Researcher: The target is a CooT family nickel-binding protein from Methanomassiliicoccales: MCRSTVYMSTKEGVLELVQNAVRLNLEDDLLIIIDDVGERLELRNVRIQEVNLISNNIVLAKDPSEN

The starting binder is a nanobody: QVQLVESGGGLVQPGGSLRLSCAASGRGLEDYFINWVRQPPGKGLEWVSGIILILDNTTYADSVEGRFTIIRDNDKKMVYLQMTSLKTEDTAVYYCAKGPAVRRIGGLDYEGQGTQVTVSS

Folding the sequences together gives this model.
């Protein structure tokens, strides 16, 4: 079970974005998340806020430079 | 807590257009991930499109890309699915749901009855 849950931090709290992520690729302003069945989610204007290596949880947040 | 109600379905000819509405009640819609899914007659649920509202990030299933557009109206707390170039295989009950944005139906929260779209000559 080498899977991570990726969350998005919002005003309403931390919401589940990807339940079973197996790979995250970060290229400049593009974050690519791949889940356990091979589905991709491509995100811009996000930053990685936290990676918890004990719980395998990753928290993303909106890039504060957006304006 | 936000609750979602679908509307705007109907009968349309192949090649036609239709706009579905997903109305939110409550607050904080912009902090949710909204997905459109559909259930064709006699089949299981199929993911169609999604939007991460805080990022304005939209995604589409291959079968609808280029034909369907997800649209938001922050002032009215609405998300729309603009459908064009409709095909008979688009016939289904359409639902909007909140939940993960991973391009699949797992973990989605459905509260509405859905809205019927029928594409037929």
């Amino acid at each position: 079970m080498c899977r991570s849950t990726v969350y998005m931090s919002t005003k309403e709290g931390v919401l589940e974005l990807v339940q079973n992520a197996v790979r995250l690729n970060l290229e400049d302003d593009l974050l690519i998340i791949i889940d356990d069945v091979g589905e991709r989610l491509e995100l811009r204007n996000v930053r990685i806020q936290e990676v918890n290596l004990i719980s395998n949880n990753i928290v993303l947040a909106k890039d504060p430079s957006e304006n | 807590q936000v609750q979602l109600v679908e509307s705007g379905g109907g009968l349309v000819q192949p090649g036609g257009s239709l706009r579905l509405s997903c109305a939110a009640s409550g607050r904080g819609l912009e902090d949710y991930f909204i997905n459109w899914v559909r259930q064709p007659p006699g089949k299981g649920l199929e993911w169609v499109s999604g939007i991460i509202l805080i990022l304005d990030n939209t995604t589409y299933a291959d079968s609808v890309e280029g034909r369907f557009t997800i649209i938001r109206d922050n002032d009215k707390k609405m998300v729309y699915l603009q459908m064009t170039s409709l095909k008979t295989e688009d016939t289904a009950v359409y639902y909007c749901a909140k939940g993960p944005a991973v391009r699949r139906i797992g973990g989605l929260d459905y509260e509405g009855q859905g809205t019927q779209v029928t594409v037929s000559s």

How does it sit?

Modeller: All structures and outcomes here are computed, not measured. Numbering is sequential along each chain, without an antibody scheme. The binder's Phe33, Ile52 and Leu55 cover a hydrophobic target patch including Met8, Leu15, Leu17, Leu41 and Leu43. In the third binding loop, Ala101 pairs backbones with target Leu17, while Arg103 and Arg104 reach the target's acidic Asp35, Asp36 and Glu39.

Researcher: The first trial mutates the binder with Gly28His+Glu30Tyr+Arg104Tyr. Gly28 has no steady contact, Glu30 grazes target Lys11, and Arg104 forms salt bridges with target Asp35 and Asp36. What happens?

Modeller: Predicted affinity is far lower, and the binder cannot be placed reliably. Losing those salt bridges is a plausible cause, though no mutation is isolated.

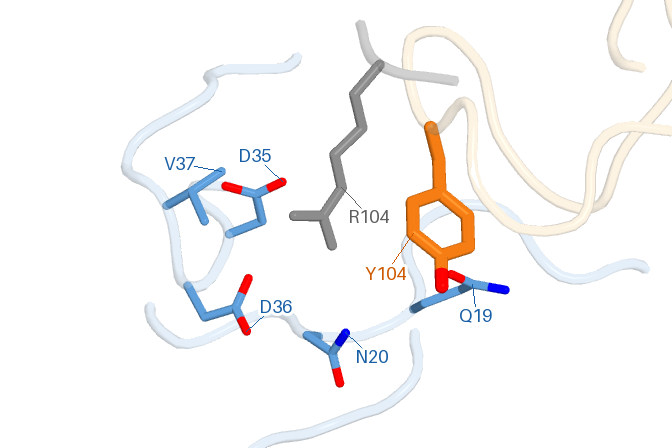
Arg104Tyr laid onto the earlier pose near target Asp35, Asp36 and Val37, with the old side chain gray, the new orange and target residues blue. These views use one predicted model apiece and draw its polar contacts as dashes; a bond that most other predictions lack is treated as absent in the text.

Researcher: And Asp31Trp+Pro100His+Val102Lys? Asp31 lies against the target's Thr10 to Glu12, Pro100 against its Gln19, and Val102 against its Val18 and Asp35.

Modeller: Computed binding goes down. No dependable pose emerges, so crowding by the larger side chains is only a guess.

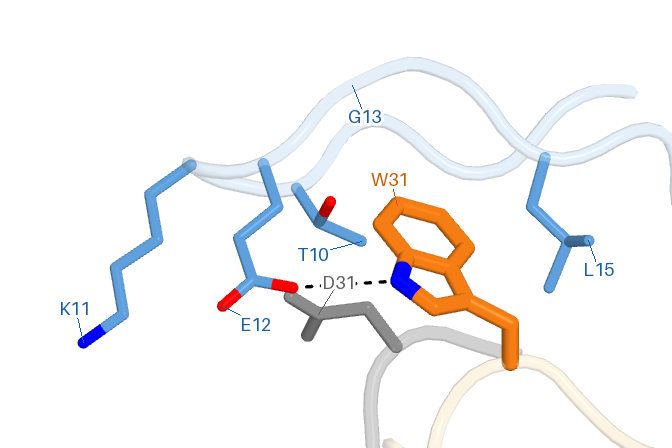
Asp31Trp beside target Thr10, Lys11 and Glu12.

Researcher: Arg103Asn+Arg104Ile+Gly107Ile replaces the arginines paired with target Glu39, Asp35 and Asp36, plus a glycine brushing target Gln19.

Modeller: Predicted binding is reduced, and the placement is uncertain. Neutral replacements probably forfeit attraction to the acidic patch.

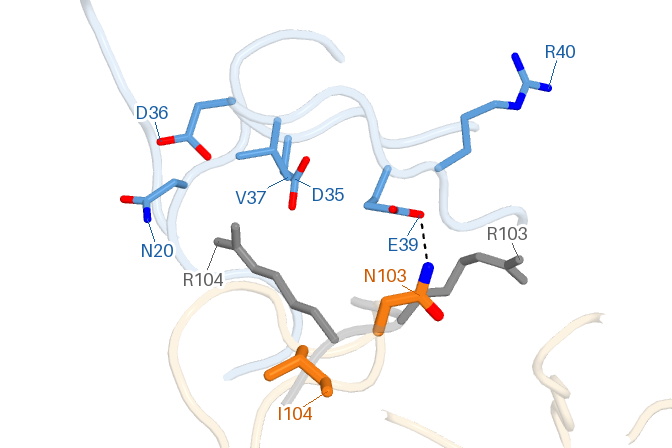
Arg103Asn and Arg104Ile near target Asp35, Asp36 and Glu39.

Researcher: What about Asp31Tyr+Phe33Trp+Ala101Trp? Asp31 meets the target's Glu12 loop, Phe33 covers its Met8 and Leu15 to Leu17, and Ala101 hydrogen-bonds to its Leu17.

Modeller: Computed binding goes down sharply, leaving no trustworthy pose. Three larger aromatics may not fit where the backbones approach closely.

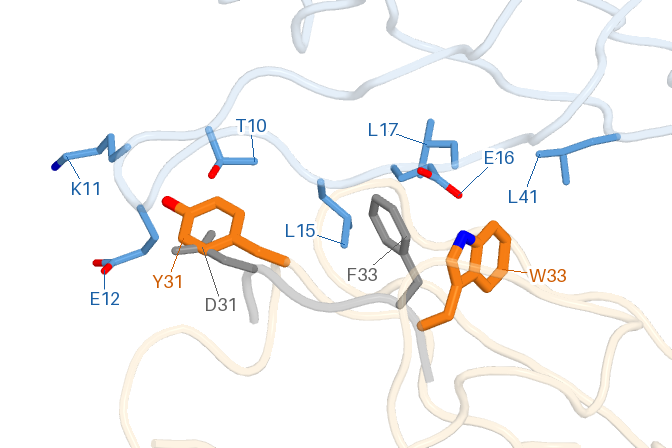
Asp31Tyr and Phe33Trp with target Glu12, Leu15 and Leu17.

Researcher: Asp31Arg+Phe33Leu+Arg103Gln alters the residues facing target Glu12, Leu17 and Glu39, respectively.

Modeller: Predicted affinity is lower, with the pose unresolved. Losing the Arg103 salt bridge or some packing might outweigh any relief of repulsion near target Glu12.

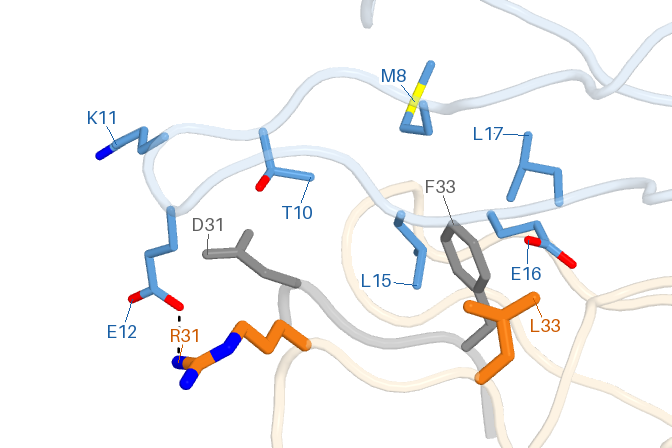
Asp31Arg and Phe33Leu near target Met8, Glu12 and Leu17.

Researcher: How does Val102Asn fare alone? The valine rests on target Val18 and Asp35.

Modeller: Predicted binding is greatly improved, and this becomes the current lead. Asn102 still touches target Val18 and adds hydrogen bonds to the target's Gln19 backbone and Asp35. Its amide apparently satisfies polar groups that valine could only cover.

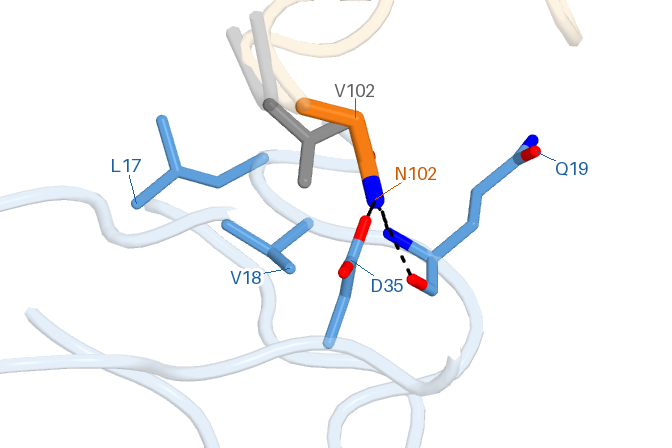
Val102Asn among target Val18, Gln19 and Asp35.

Researcher: On that lead comes Phe33Val+Leu53Gly+Asn57Thr. Phe33 covers the hydrophobic patch, Leu53 has no regular partner, and Asn57 hydrogen-bonds to the backbone of target Glu42.

Modeller: Computed binding goes up, so all three carry forward. Val33 retains only target Leu15, Gly53 stays clear, and Thr57 meets target Leu43. Binder Ile54 gains target Thr10, while binder Asp31 and Tyr32 lose contacts with that loop. These shifts do not readily explain the gain.

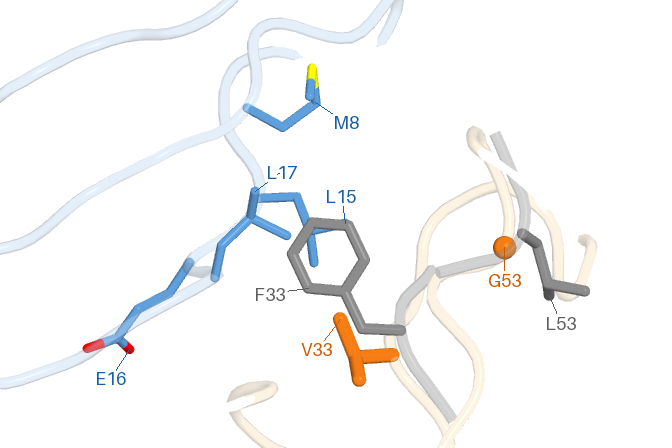
Phe33Val and Leu53Gly with target Met8, Leu15 and Leu17.

Researcher: And Val33Ile+Gly53Leu+Gly106Ser? Val33 touches target Leu15, Gly53 nothing consistently, and Gly106 just reaches target Gln19.

Modeller: Predicted affinity is higher, making this the current lead. Ile33 spans target Leu15 and Leu17, although Thr57 eases off target Leu43. Neither Ser106 nor the restored Leu53 makes a lasting contact. Isoleucine's extra carbon may fill the patch better, but its contribution is not isolated.

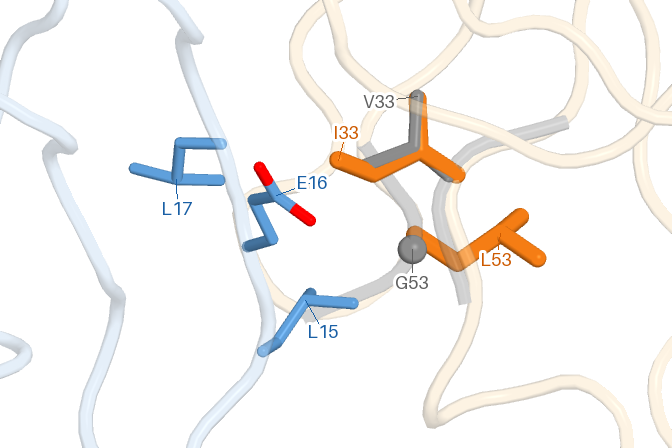
Val33Ile and Gly53Leu with target Leu15, Glu16 and Leu17.

Researcher: Next is Tyr32Phe+Leu55Asn+Ala101Ile. Tyr32 skims target Leu15, Leu55 nestles against target Met8, Leu43 and Val46, and Ala101 contacts target Leu17 and Leu41.

Modeller: Predicted binding is greatly reduced, without a credible pose. A polar amide probably suits that greasy patch poorly, and isoleucine could hinder the backbone pairing.

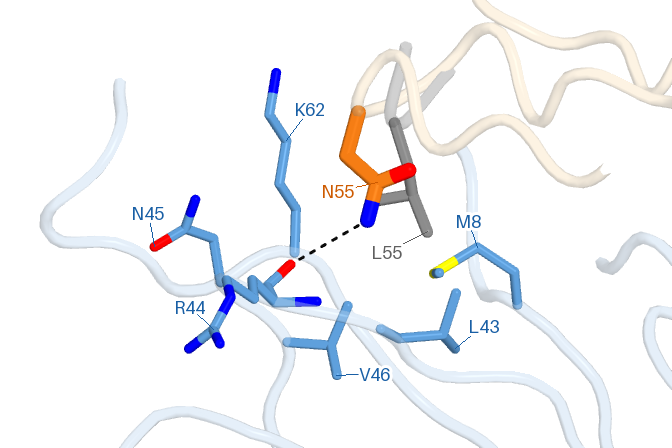
Leu55Asn beside target Met8, Leu43 and Val46.

Researcher: What of Tyr32Arg+Pro100Gly+Asn102Met? Tyr32 grazes target Leu15, Pro100 leans on target Gln19, and Asn102 hydrogen-bonds to target Gln19 and Asp35.

Modeller: Predicted affinity is much lower. Arg32 and Gly100 lack steady partners, and Met102 lies against target Val18, Asp35 and Glu39 to Leu41 without hydrogen bonding. The binder also loses Ala101's backbone bond and Arg103's salt bridge, suggesting the loop has slipped.

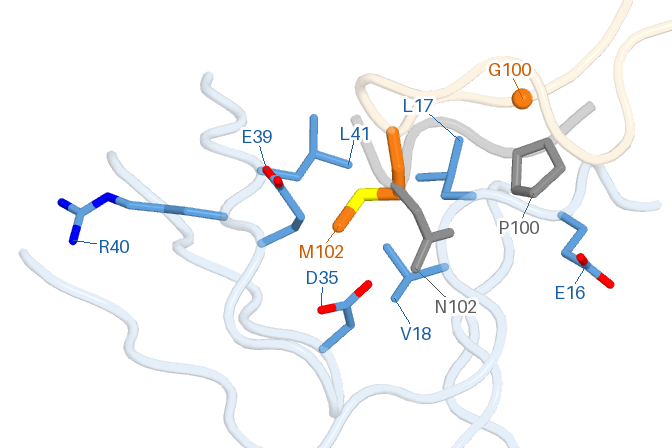
Asn102Met and Pro100Gly near target Val18, Asp35 and Leu41.

Researcher: Ala101Val+Asn102Val+Arg104Tyr changes residues bonded to the target's Leu17, Gln19, Asp35 and Asp36.

Modeller: Computed binding goes down steeply. Val101 lies along target Glu16 to Gln19, Val102 makes only glancing contact, and Tyr104 rests on target Gln19. Packing seemingly cannot replace the lost hydrogen bonds and salt bridges.

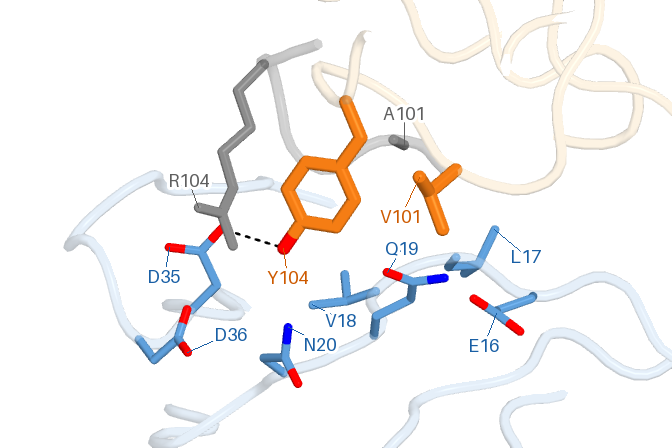
Arg104Tyr and Ala101Val near target Leu17, Gln19 and Asp36.

Researcher: How about Ile33Ala+Thr57Asn+Asn102Phe? Ile33 covers target Leu15 and Leu17, Thr57 brushes target Glu42 and Leu43, and Asn102 holds target Gln19 and Asp35.

Modeller: Predicted affinity is far lower. Ala33 loses target Leu17, Asn57 regains the backbone bond to target Glu42, and Phe102 packs much as methionine did. Lost hydrogen bonds at 102 and thinner packing at 33 could both contribute.

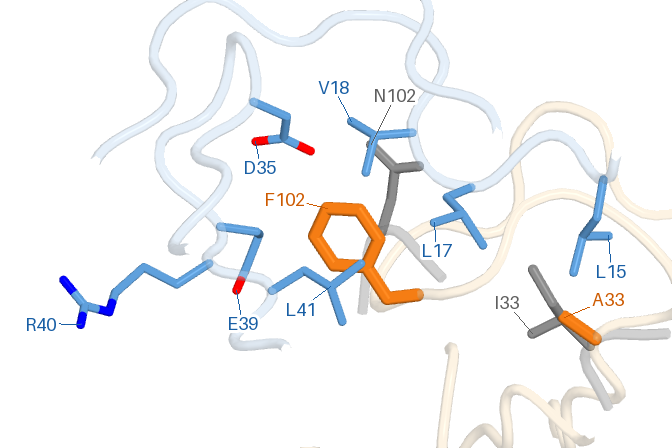
Asn102Phe and Ile33Ala with target Leu15, Leu17 and Asp35.

Researcher: Then Thr57Asn+Thr58Ile+Ser106Arg? Only Thr57 reaches the target, lightly, at its Glu42 and Leu43.

Modeller: Predicted binding is reduced. Asn57 bonds to the target's Glu42 backbone and touches its Leu43, while Ile58 and Arg106 find no stable partner. Binder Arg103 loses its salt bridge to target Glu39, which may explain the decline.

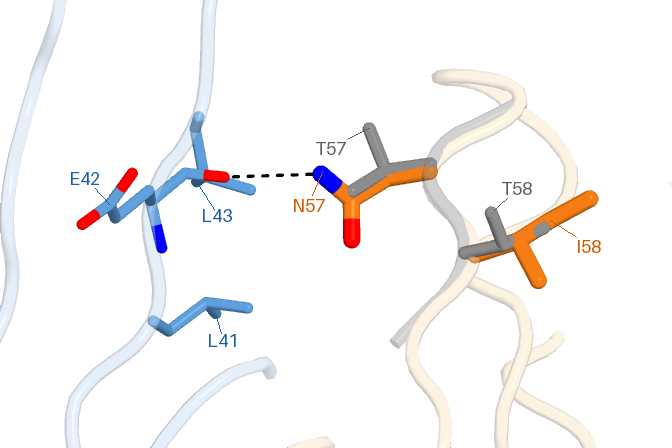
Thr57Asn and Thr58Ile near target Leu41, Glu42 and Leu43.

Researcher: What does Asn102Phe do alone, replacing the amide bonded to target Gln19 and Asp35?

Modeller: Computed binding goes down by a large margin. Phe102 rests on target Leu41, and backbone pairing shifts from binder Ala101 with target Leu17 to binder Pro100 with target Glu16. This suggests that asparagine holds the loop in register.

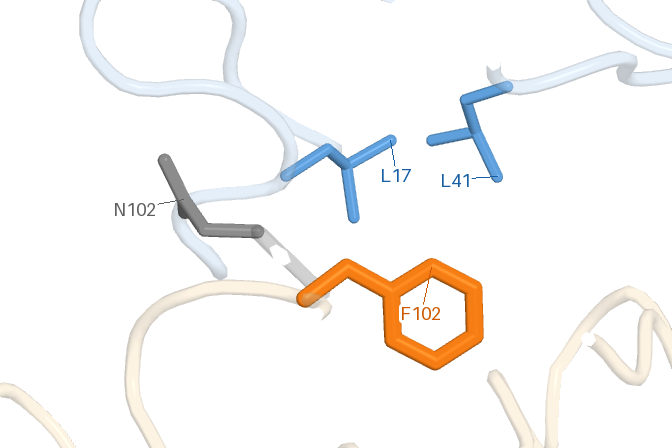
Asn102Phe near target Leu17 and Leu41, with the old binder laid onto the new pose.

Researcher: And Ser106Arg alone? The serine has no persistent contact.

Modeller: Predicted binding is essentially unchanged, so the current lead stays. Arg106 forms a salt bridge with target Asp36, perhaps adding little because binder Arg104 already engages that charge.

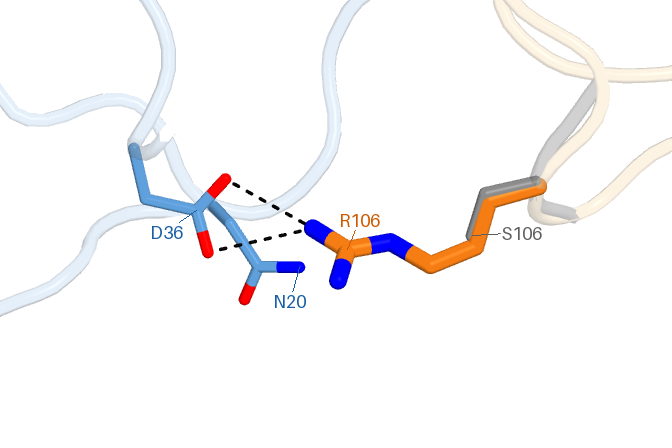
Ser106Arg beside target Asn20 and Asp36.

Researcher: Consider Arg27Pro+Ile33Asn+Arg103Glu. Arg27 pairs with target Glu12, Ile33 covers target Leu15 and Leu17, and Arg103 bonds to the target's Glu39 and Arg40 backbone.

Modeller: Predicted affinity is much lower. Pro27 loses contact, Asn33 touches target Leu15 and bonds to the target's Glu16 backbone, and Glu103 sits near target Glu39. Binder Asn102 trades its earlier hydrogen bonds for backbone pairing with target Leu17. Repulsion, lost salt bridges and poorer packing probably combine.

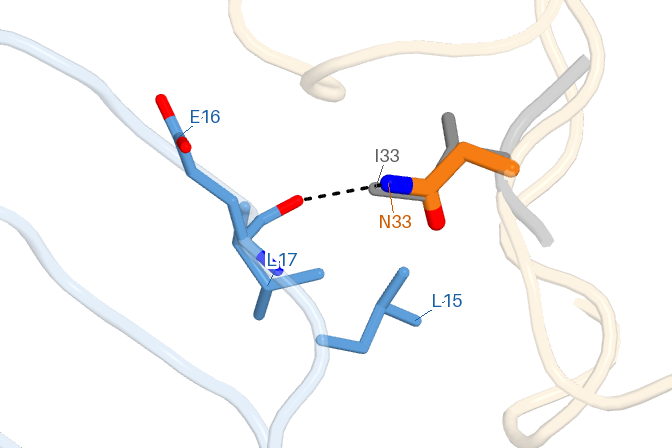
Ile33Asn beside target Leu15, Glu16 and Leu17.

Researcher: Which design ranks highest overall?

Modeller: The current lead, carrying Phe33Ile+Asn57Thr+Val102Asn+Gly106Ser, has far higher predicted affinity than the start and a confidently modelled interface: QVQLVESGGGLVQPGGSLRLSCAASGRGLEDYIINWVRQPPGKGLEWVSGIILILDTTTYADSVEGRFTIIRDNDKKMVYLQMTSLKTEDTAVYYCAKGPANRRISGLDYEGQGTQVTVSS

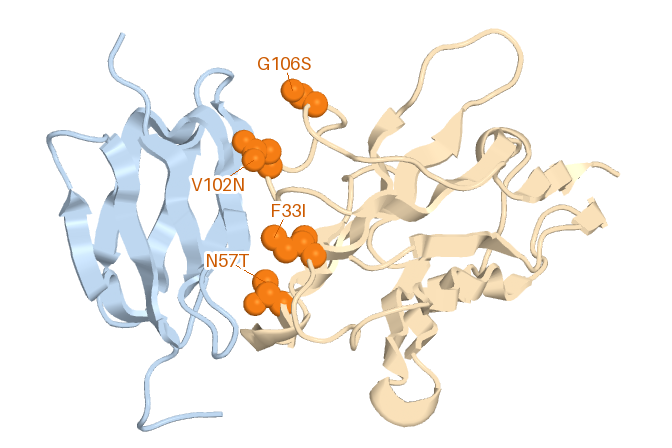
The whole final complex, with the target pale blue, the binder pale orange and side chains differing from the start as orange spheres.

Researcher: What does this target want from a binder?

Modeller: The predictions most clearly favor asparagine at binder position 102, hydrogen-bonding to the target's Gln19 backbone and Asp35. Valine and phenylalanine each fare far worse there.

Other preferences are inferred from combined mutations. Pro100 and a small Ala101 appear to suit backbone pairing with target Leu17. Arginines at 103 and 104 complement target Glu39, Asp35 and Asp36, as Arg27 does target Glu12. Medium-sized hydrophobic side chains at 33 and 55, alongside Ile52, cover the target's leucine-rich patch.

The predictions argue against bulk at 101 or 102, polar residues at 33 or 55, and neutral or acidic replacements for those arginines. An extra salt bridge, as at 106, need not improve computed binding.